A binder for the Hpt domain-containing protein from Sulfuriflexus faces a mixed chemical problem: the site is mostly helical, with methionines, leucines and a tyrosine lying among charged and polar side chains. It must cover the greasy parts without leaving polar groups stranded. All structures here are models of the complex, and the binding outcomes are predictions drawn from them.

Target: METTTPIYDKDLSLQLAGGKPDLAEQMLGMLLRDLPQLCEQANVAAAANDNEALFRSVHKINGSTRYCGVPALGEAADELELEIKAGSTDITAAIQRLNEEAERLIALKKQ

Starting nanobody (VHH): QVQLQESGGGLVQPGGSLRLSCAASGTIGRIPVMGWYRQAPGKERELVASIMDTGSTEYAESVEGRFTISRDNVKNTLYLQMNSLKPEDTAMYYCRDMLTDSWGQGTQVTVSS

Here is the predicted structure of the unmutated complex.
């Protein structure tokens, strides 16, 4: 799978936090803490064919990445949200990508 | 830019509760991260709780489980519900737009017998 989108962009994270390193770190920490539960909620909603709950979960993930320099996860969440809005009948690949990017980000920041 | 005004402070006995409010005047759409800070006499101002526009929250260890931060999306009002108050919670409490560094004037909370 080819990707040039970084998992974490430190300069972007700082820029989105108004140039404040402590705020950038805090917002990323809040995302990382919540991300496993948000992804689980999306996965459960998808398995239940509950499109409204699925949209809400994915929309929250997408919004949460807005102020963190996490372009790969943000792109995955945005693409999945667009597919949900479009009424796509098969979102399996997009959900898999969301989960993969979430796991990659969590793993990267543990180091 | 945004003006912030706290209210709801007062004198309360240990174990009591207070609810602080912070009204944001003038709209700036979404304020991405807001927080409550406090400053006790002789101490540095410290973060108590923060909330993102998405609803994600974080709490200082000393208040977790006792305080709840929340936000009214219609009125751009930030709240801090403070339960099980202790004397060490005595401080001037401030709300802050954490991205732009706009601060309120503060509201005093005093927990005493």
């Amino acid at each position: 799978m080819e990707t040039t989108t970084p998992i974490y962009d430190k300069d972007l994270s700082l820029q989105l936090a108004g140039g404040k390193p402590d705020l950038a770190e805090q917002m990323l920490g809040m995302l990382l803490r919540d991300l496993p539960q948000l992804c689980e909620q999306a996965n459960v909603a998808a398995a239940a064919n509950d499109n409204e709950a699925l949209f809400r979960s994915v929309h929250k993930i997408n919004g949460s990445t807005r102020y963190c320099g996490v372009p790969a996860l943000g792109e995955a969440a945005d693409e999945l949200e667009l597919e949900i809005k479009a009424g796509s009948t098969d979102i399996t690949a997009a959900i898999q990508r969301l989960n993969e990017e979430a796991e990659r980000l969590i793993a990267l920041k543990k180091q | 830019q945004v003006q912030l005004q706290e209210s709801g402070g007062g004198l309360v006995q240990p174990g009591g509760s207070l609810r602080l409010s912070c009204a944001a005047s003038g709209t700036i759409g979404r304020i991405p991260v807001m927080g409550w800070y406090r400053q006790a006499p002789g101490k540095e101002r410290e973060l108590v709780a923060s909330i993102m526009d998405t609803g994600s929250t974080e709490y200082a260890e000393s208040v977790e489980g006792r305080f709840t931060i929340s936000r009214d999306n219609v009125k751009n009002t930030l709240y801090l519900q403070m339960n099980s108050l202790k004397p060490e919670d005595t401080a001037m409490y401030y709300c802050r737009d954490m991205l732009t560094d706009s601060w309120g004037q503060g509201t005093q909370v005093t927990v005493s017998s």

Numbering is sequential along each chain. The nanobody begins with CDR1 against target M27 and Y67, CDR2 along Q26, M30, R33, D34, G63 and S64, and CDR3 at A17, K20 and L23. Each round mutates the incumbent, the best binder so far.

## Round 1

S56M/M98Q is computed to be favorable. In CDR2, serine's hydrogen bond to target D34 gives way to a methionine lying against L31, D34, K60 and S64. In CDR3, glutamine trades packing on target L23 for a hydrogen bond to Q26. Binder R30 and D53 also settle against target Y67 and T54 bonds to target S64, while L99 loses its backbone bond to target K20. Either mutation could supply the gain, and both are carried forward.

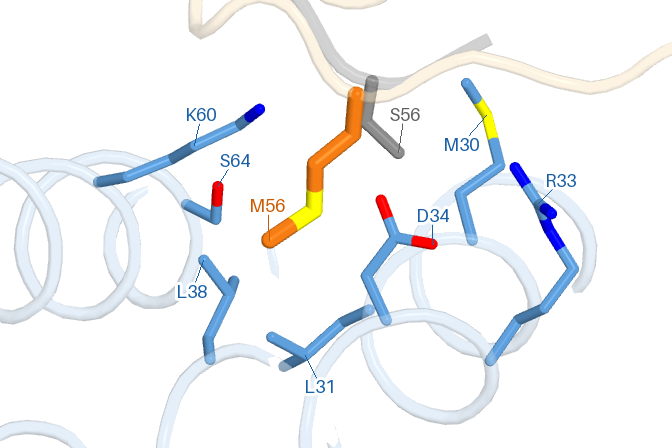
S56M, with the old side chain gray, the new one orange, and target residues including L31, D34, K60 and S64 blue. Only one of the repeated predictions is pictured each time, with dashes for its possible hydrogen bonds; the discussion ignores those that don't recur across predictions.

## Round 2

V33D, in CDR1, is predicted to destabilize the complex severely. The valine rests on target L23 and M27, whereas the aspartate variant cannot be docked with confidence. Burying a carboxylate against these nonpolar side chains probably costs too much in lost hydration.

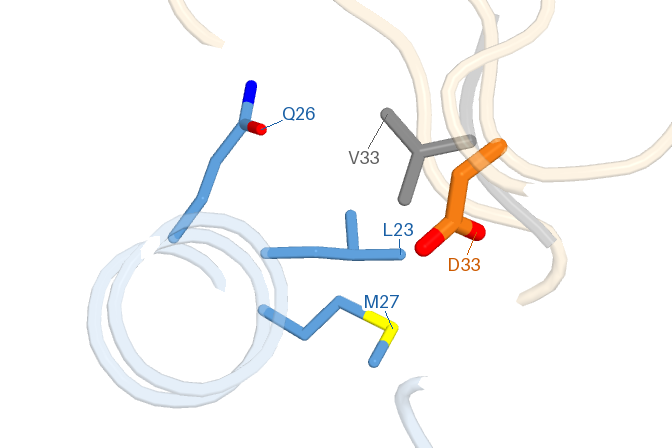
V33D overlaid on the earlier pose, beside target L23, Q26 and M27.

## Round 3

With I51Y in CDR2, predicted affinity is essentially unchanged. Both side chains only graze target M30, which may explain the tolerance. Binder T54 adds a contact with target Y67 to no clear benefit, and the incumbent stays.

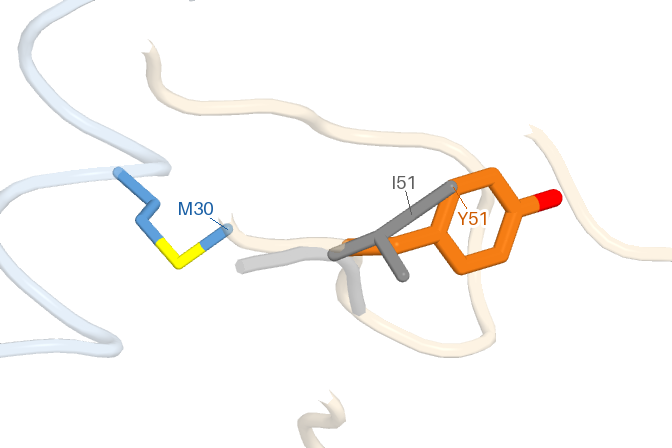
I51Y near target M30.

## Round 4

The modelled interface deteriorates sharply with R30Y/P32Q in CDR1. The arginine donates a hydrogen bond to the backbone of target L16 and lies against Y67; tyrosine finds no lasting contact. Glutamine keeps proline's contact with target Y67 but loses M27. Either loss could matter, as could removing proline's constraint on the loop.

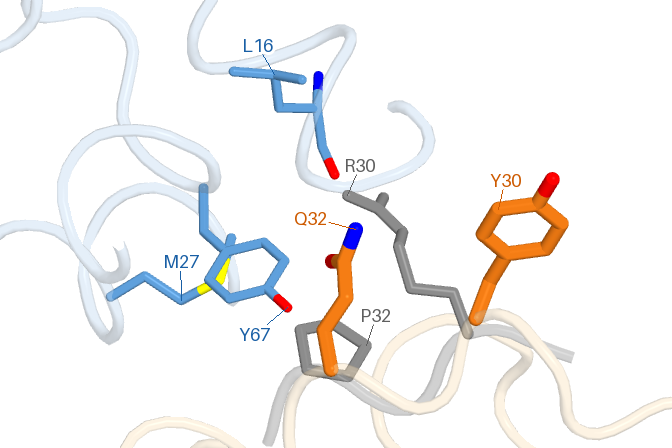
R30Y/P32Q with target L16, M27 and Y67.

## Round 5

V33Y/M56K is computed to be strongly unfavorable, and no reliable pose emerges. The CDR1 tyrosine may be too large for valine's place on target L23 and M27. The CDR2 lysine could pair with target D34, but would also bring charge near L31 and K60. Their effects cannot be separated.

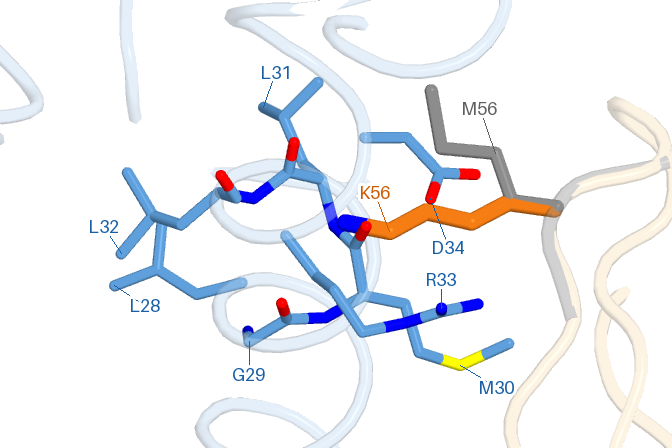
M56K superimposed on the earlier pose, near target M30, L31, R33 and D34.

## Round 6

S50A/L99A leaves predicted affinity about level. In CDR2, alanine gives up serine's hydrogen bond to target Q26. In CDR3, alanine loses leucine's packing on target A17 and L23 but makes a backbone bond to K20, while binder D101 loses its salt bridge to that lysine. The contacts do not explain why so much loss costs so little. The pair is not kept.

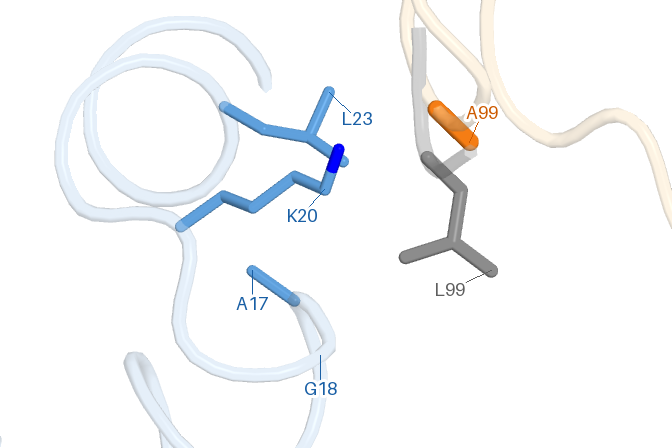
L99A with target A17, G18, K20 and L23.

## Round 7

T54V, in CDR2, is computed to be neutral. Valine retains threonine's packing on target G63 and S64, drops the hydrogen bond to S64 and reaches K60. A small branched shape seems to serve with or without the hydroxyl. Threonine remains.

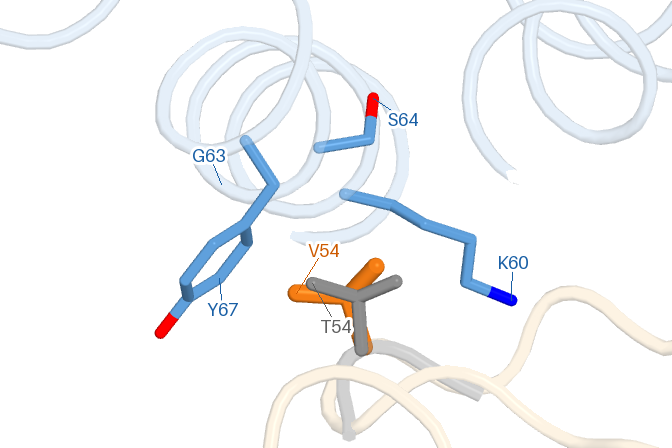
T54V with target K60, G63, S64 and Y67.

## Round 8

Predicted affinity is lower for M52I/D53T in CDR2. Isoleucine holds target M30 but loses methionine's contact with Y67. Threonine only brushes that tyrosine, where aspartate both packs and accepts a hydrogen bond. Binder R30 also leaves the ring, so the combined retreat from target Y67 is a plausible cause.

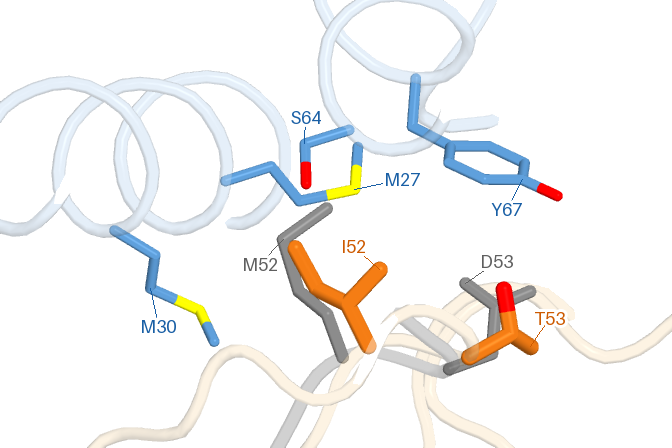
M52I/D53T with target M27, M30, S64 and Y67.

## Round 9

E58Y/D101Y is predicted to destabilize the complex greatly. In the incumbent, CDR2's E58 bonds to target Q26 and lies on M30, and CDR3's D101 forms a salt bridge with K20. Two acids become bulky rings, but without a trustworthy pose this round cannot say which is responsible.

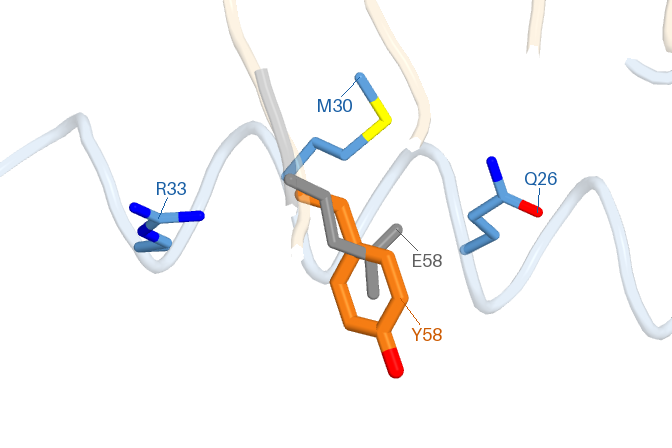
E58Y with target Q26, M30 and R33.

## Round 10

R30W/L99Q is far inferior by the score. The CDR1 tryptophan contacts target Y67 but lacks arginine's bond to the L16 backbone. The CDR3 glutamine keeps target L23 and loses A17. Binder V33, T54 and Q98 gain packing, but P32 leaves target Y67, E58 loses its bond to target Q26, and the D101 salt bridge breaks. The disturbance appears to spread across all three loops.

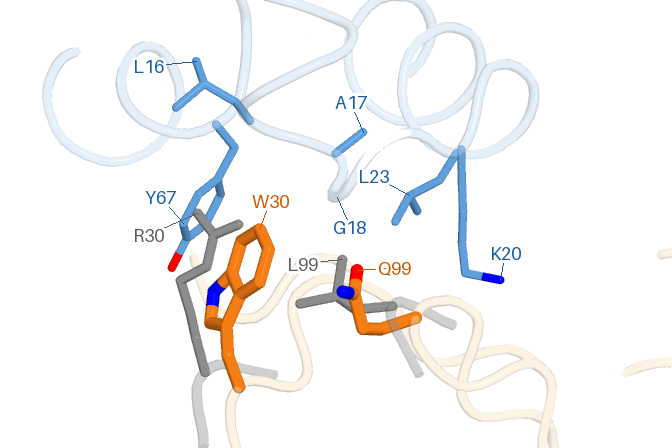
R30W/L99Q with target L16, A17, K20, L23 and Y67.

## Round 11

With P32E/I51L, the modelled interface deteriorates. The CDR1 glutamate retains target Y67 but loses M27, as glutamine did. The CDR2 leucine remains marginal to target M30. Since binder position 51 tolerated tyrosine, losing proline is the likelier cause, though it is not tested alone.

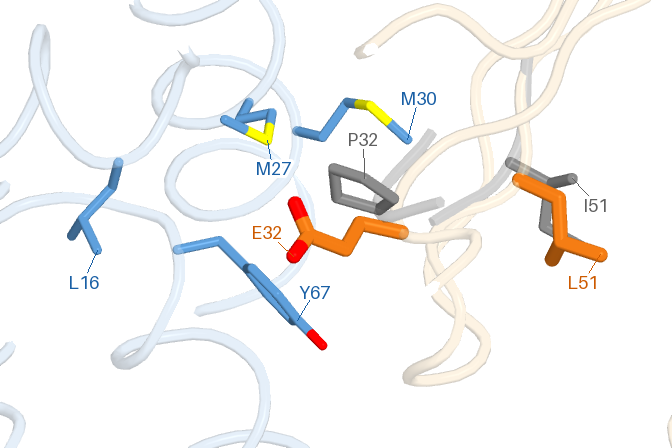
P32E/I51L with target L16, M27, M30 and Y67.

## Round 12

Predicted affinity is far lower for S50D/D53R in CDR2, and the binder's placement becomes uncertain. The incumbent's serine bonds to target Q26 and its aspartate to Y67. Introducing a charge at the first position, or reversing and enlarging one at the second, could disrupt that fit.

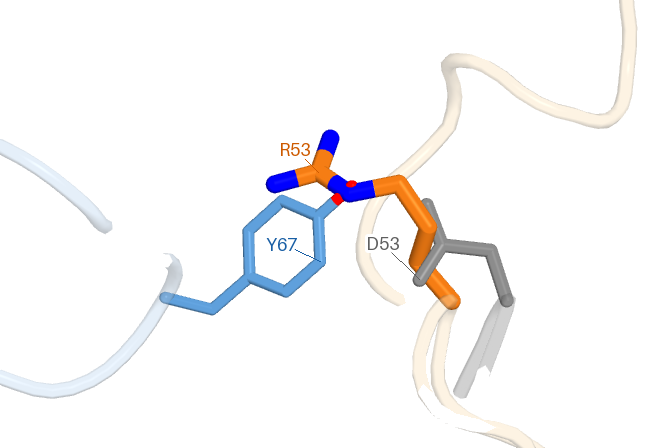
D53R laid onto the earlier pose, beside target Y67.

## Round 13

D101L, in CDR3, is computed to be unfavorable. Leucine packs against target K20 but cannot pair with its charge. Binder L99 regains its backbone bond to that lysine, while M56 loses target K60. Aspartate seems the better partner, although round 6 shows that the salt bridge can lapse without a net penalty.

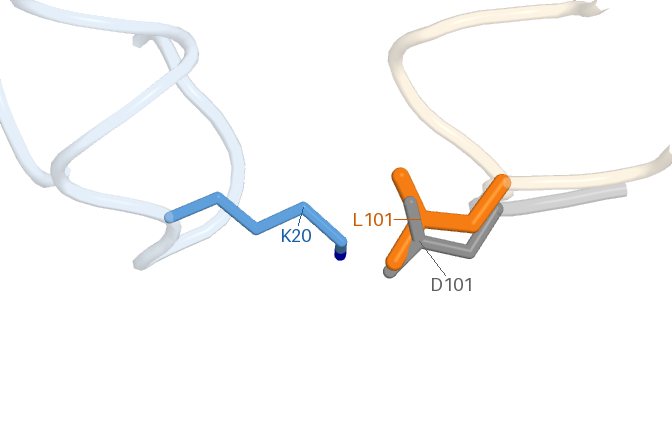
D101L beside target K20.

## Round 14

E58Y alone is predicted to stabilize the complex. This CDR2 tyrosine gives up glutamate's hydrogen bond to target Q26 and keeps M30, where an aromatic face plausibly suits methionine better than an acid does. Binder Q98 gains target L23 and L99 bonds to K20 through its backbone, while binder R30 leaves target Y67. The result points to D101Y, or the combination, as the problem in round 9. E58Y joins the incumbent.

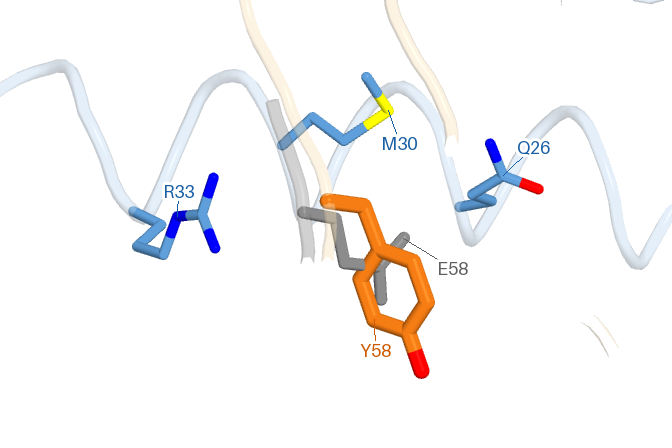
E58Y alongside target Q26, M30 and R33.

## Round 15

G55A/L99F is computed to be highly unfavorable. In CDR2, alanine skims target K60 just as glycine does. In CDR3, phenylalanine keeps the backbone bond to target K20 but shifts its packing from A17 to L23 and M27, and binder T54 loses packing on target S64. The ring may crowd the interface, or CDR2 may need glycine's backbone freedom.

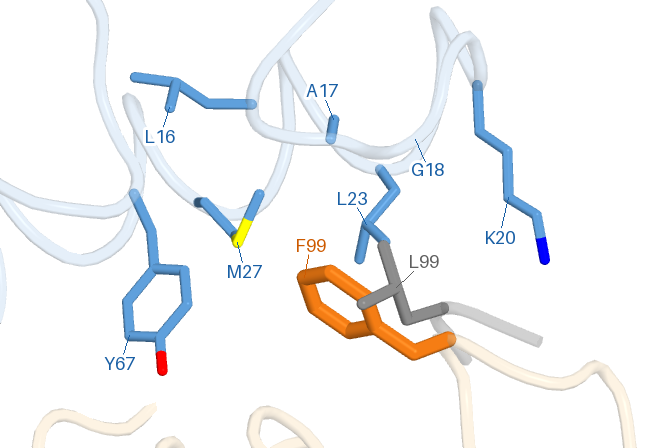
L99F with target A17, K20, L23 and M27.

## Round 16

The modelled interface improves with M56L/Y59L in CDR2. Leucine 56 keeps target L31, D34 and S64, and exchanges M30 for K60. At binder position 59, a faint contact with target R33 disappears. A less flexible hydrophobic side chain at 56 may fit better, but its effect is not isolated. Both mutations are retained.

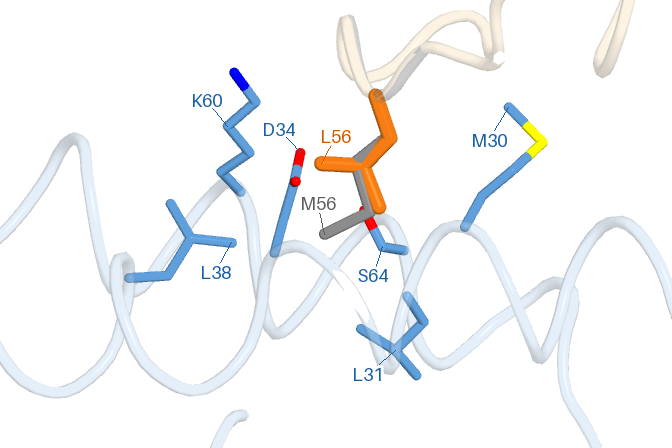
M56L with target M30, L31, D34, L38, K60 and S64.

## The resulting design

The best design overall carries S56L/E58Y/Y59L/M98Q. Its predicted affinity is far higher than the starting nanobody's, and its interface is modelled with confidence.

Final sequence: QVQLQESGGGLVQPGGSLRLSCAASGTIGRIPVMGWYRQAPGKERELVASIMDTGLTYLAESVEGRFTISRDNVKNTLYLQMNSLKPEDTAMYYCRDQLTDSWGQGTQVTVSS

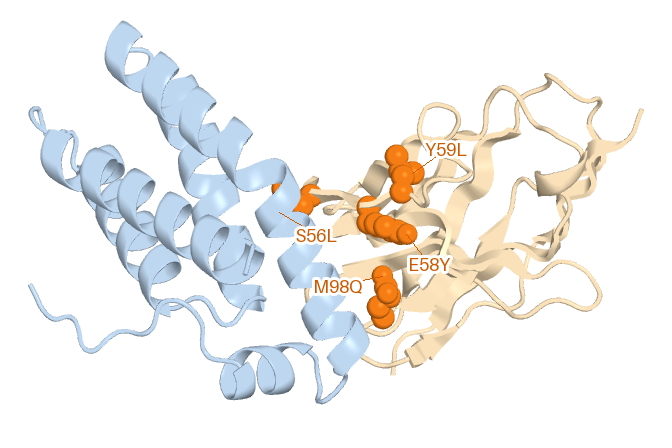
The final complex, with the target pale blue, the binder pale orange, and side chains that differ from the start as orange spheres.

## What the target wants

The predictions favor nonpolar cover over the target's hydrophobic residues: binder V33 on L23 and M27, M52 and Y58 on M30, and L56 against L31 and its neighbors D34, K60 and S64. Target Y67 is met by binder P32, M52 and the hydrogen-bonding D53.

Polar partners complete the modelled interface. Binder S50 and Q98 bond to target Q26, T57 bonds to R33, and both the acid of D101 and the backbone of L99 engage K20. Binder position 54 accepts threonine or valine, and 51 tolerates a larger ring.

The clearest things to avoid are an acid at binder position 33 and a hydrophobic replacement for D101. Evidence from paired mutations also cautions against aromatics at binder positions 30, 33 and 99, long polar side chains at 32, a negative charge at 50, and positive charges at 53 or 56.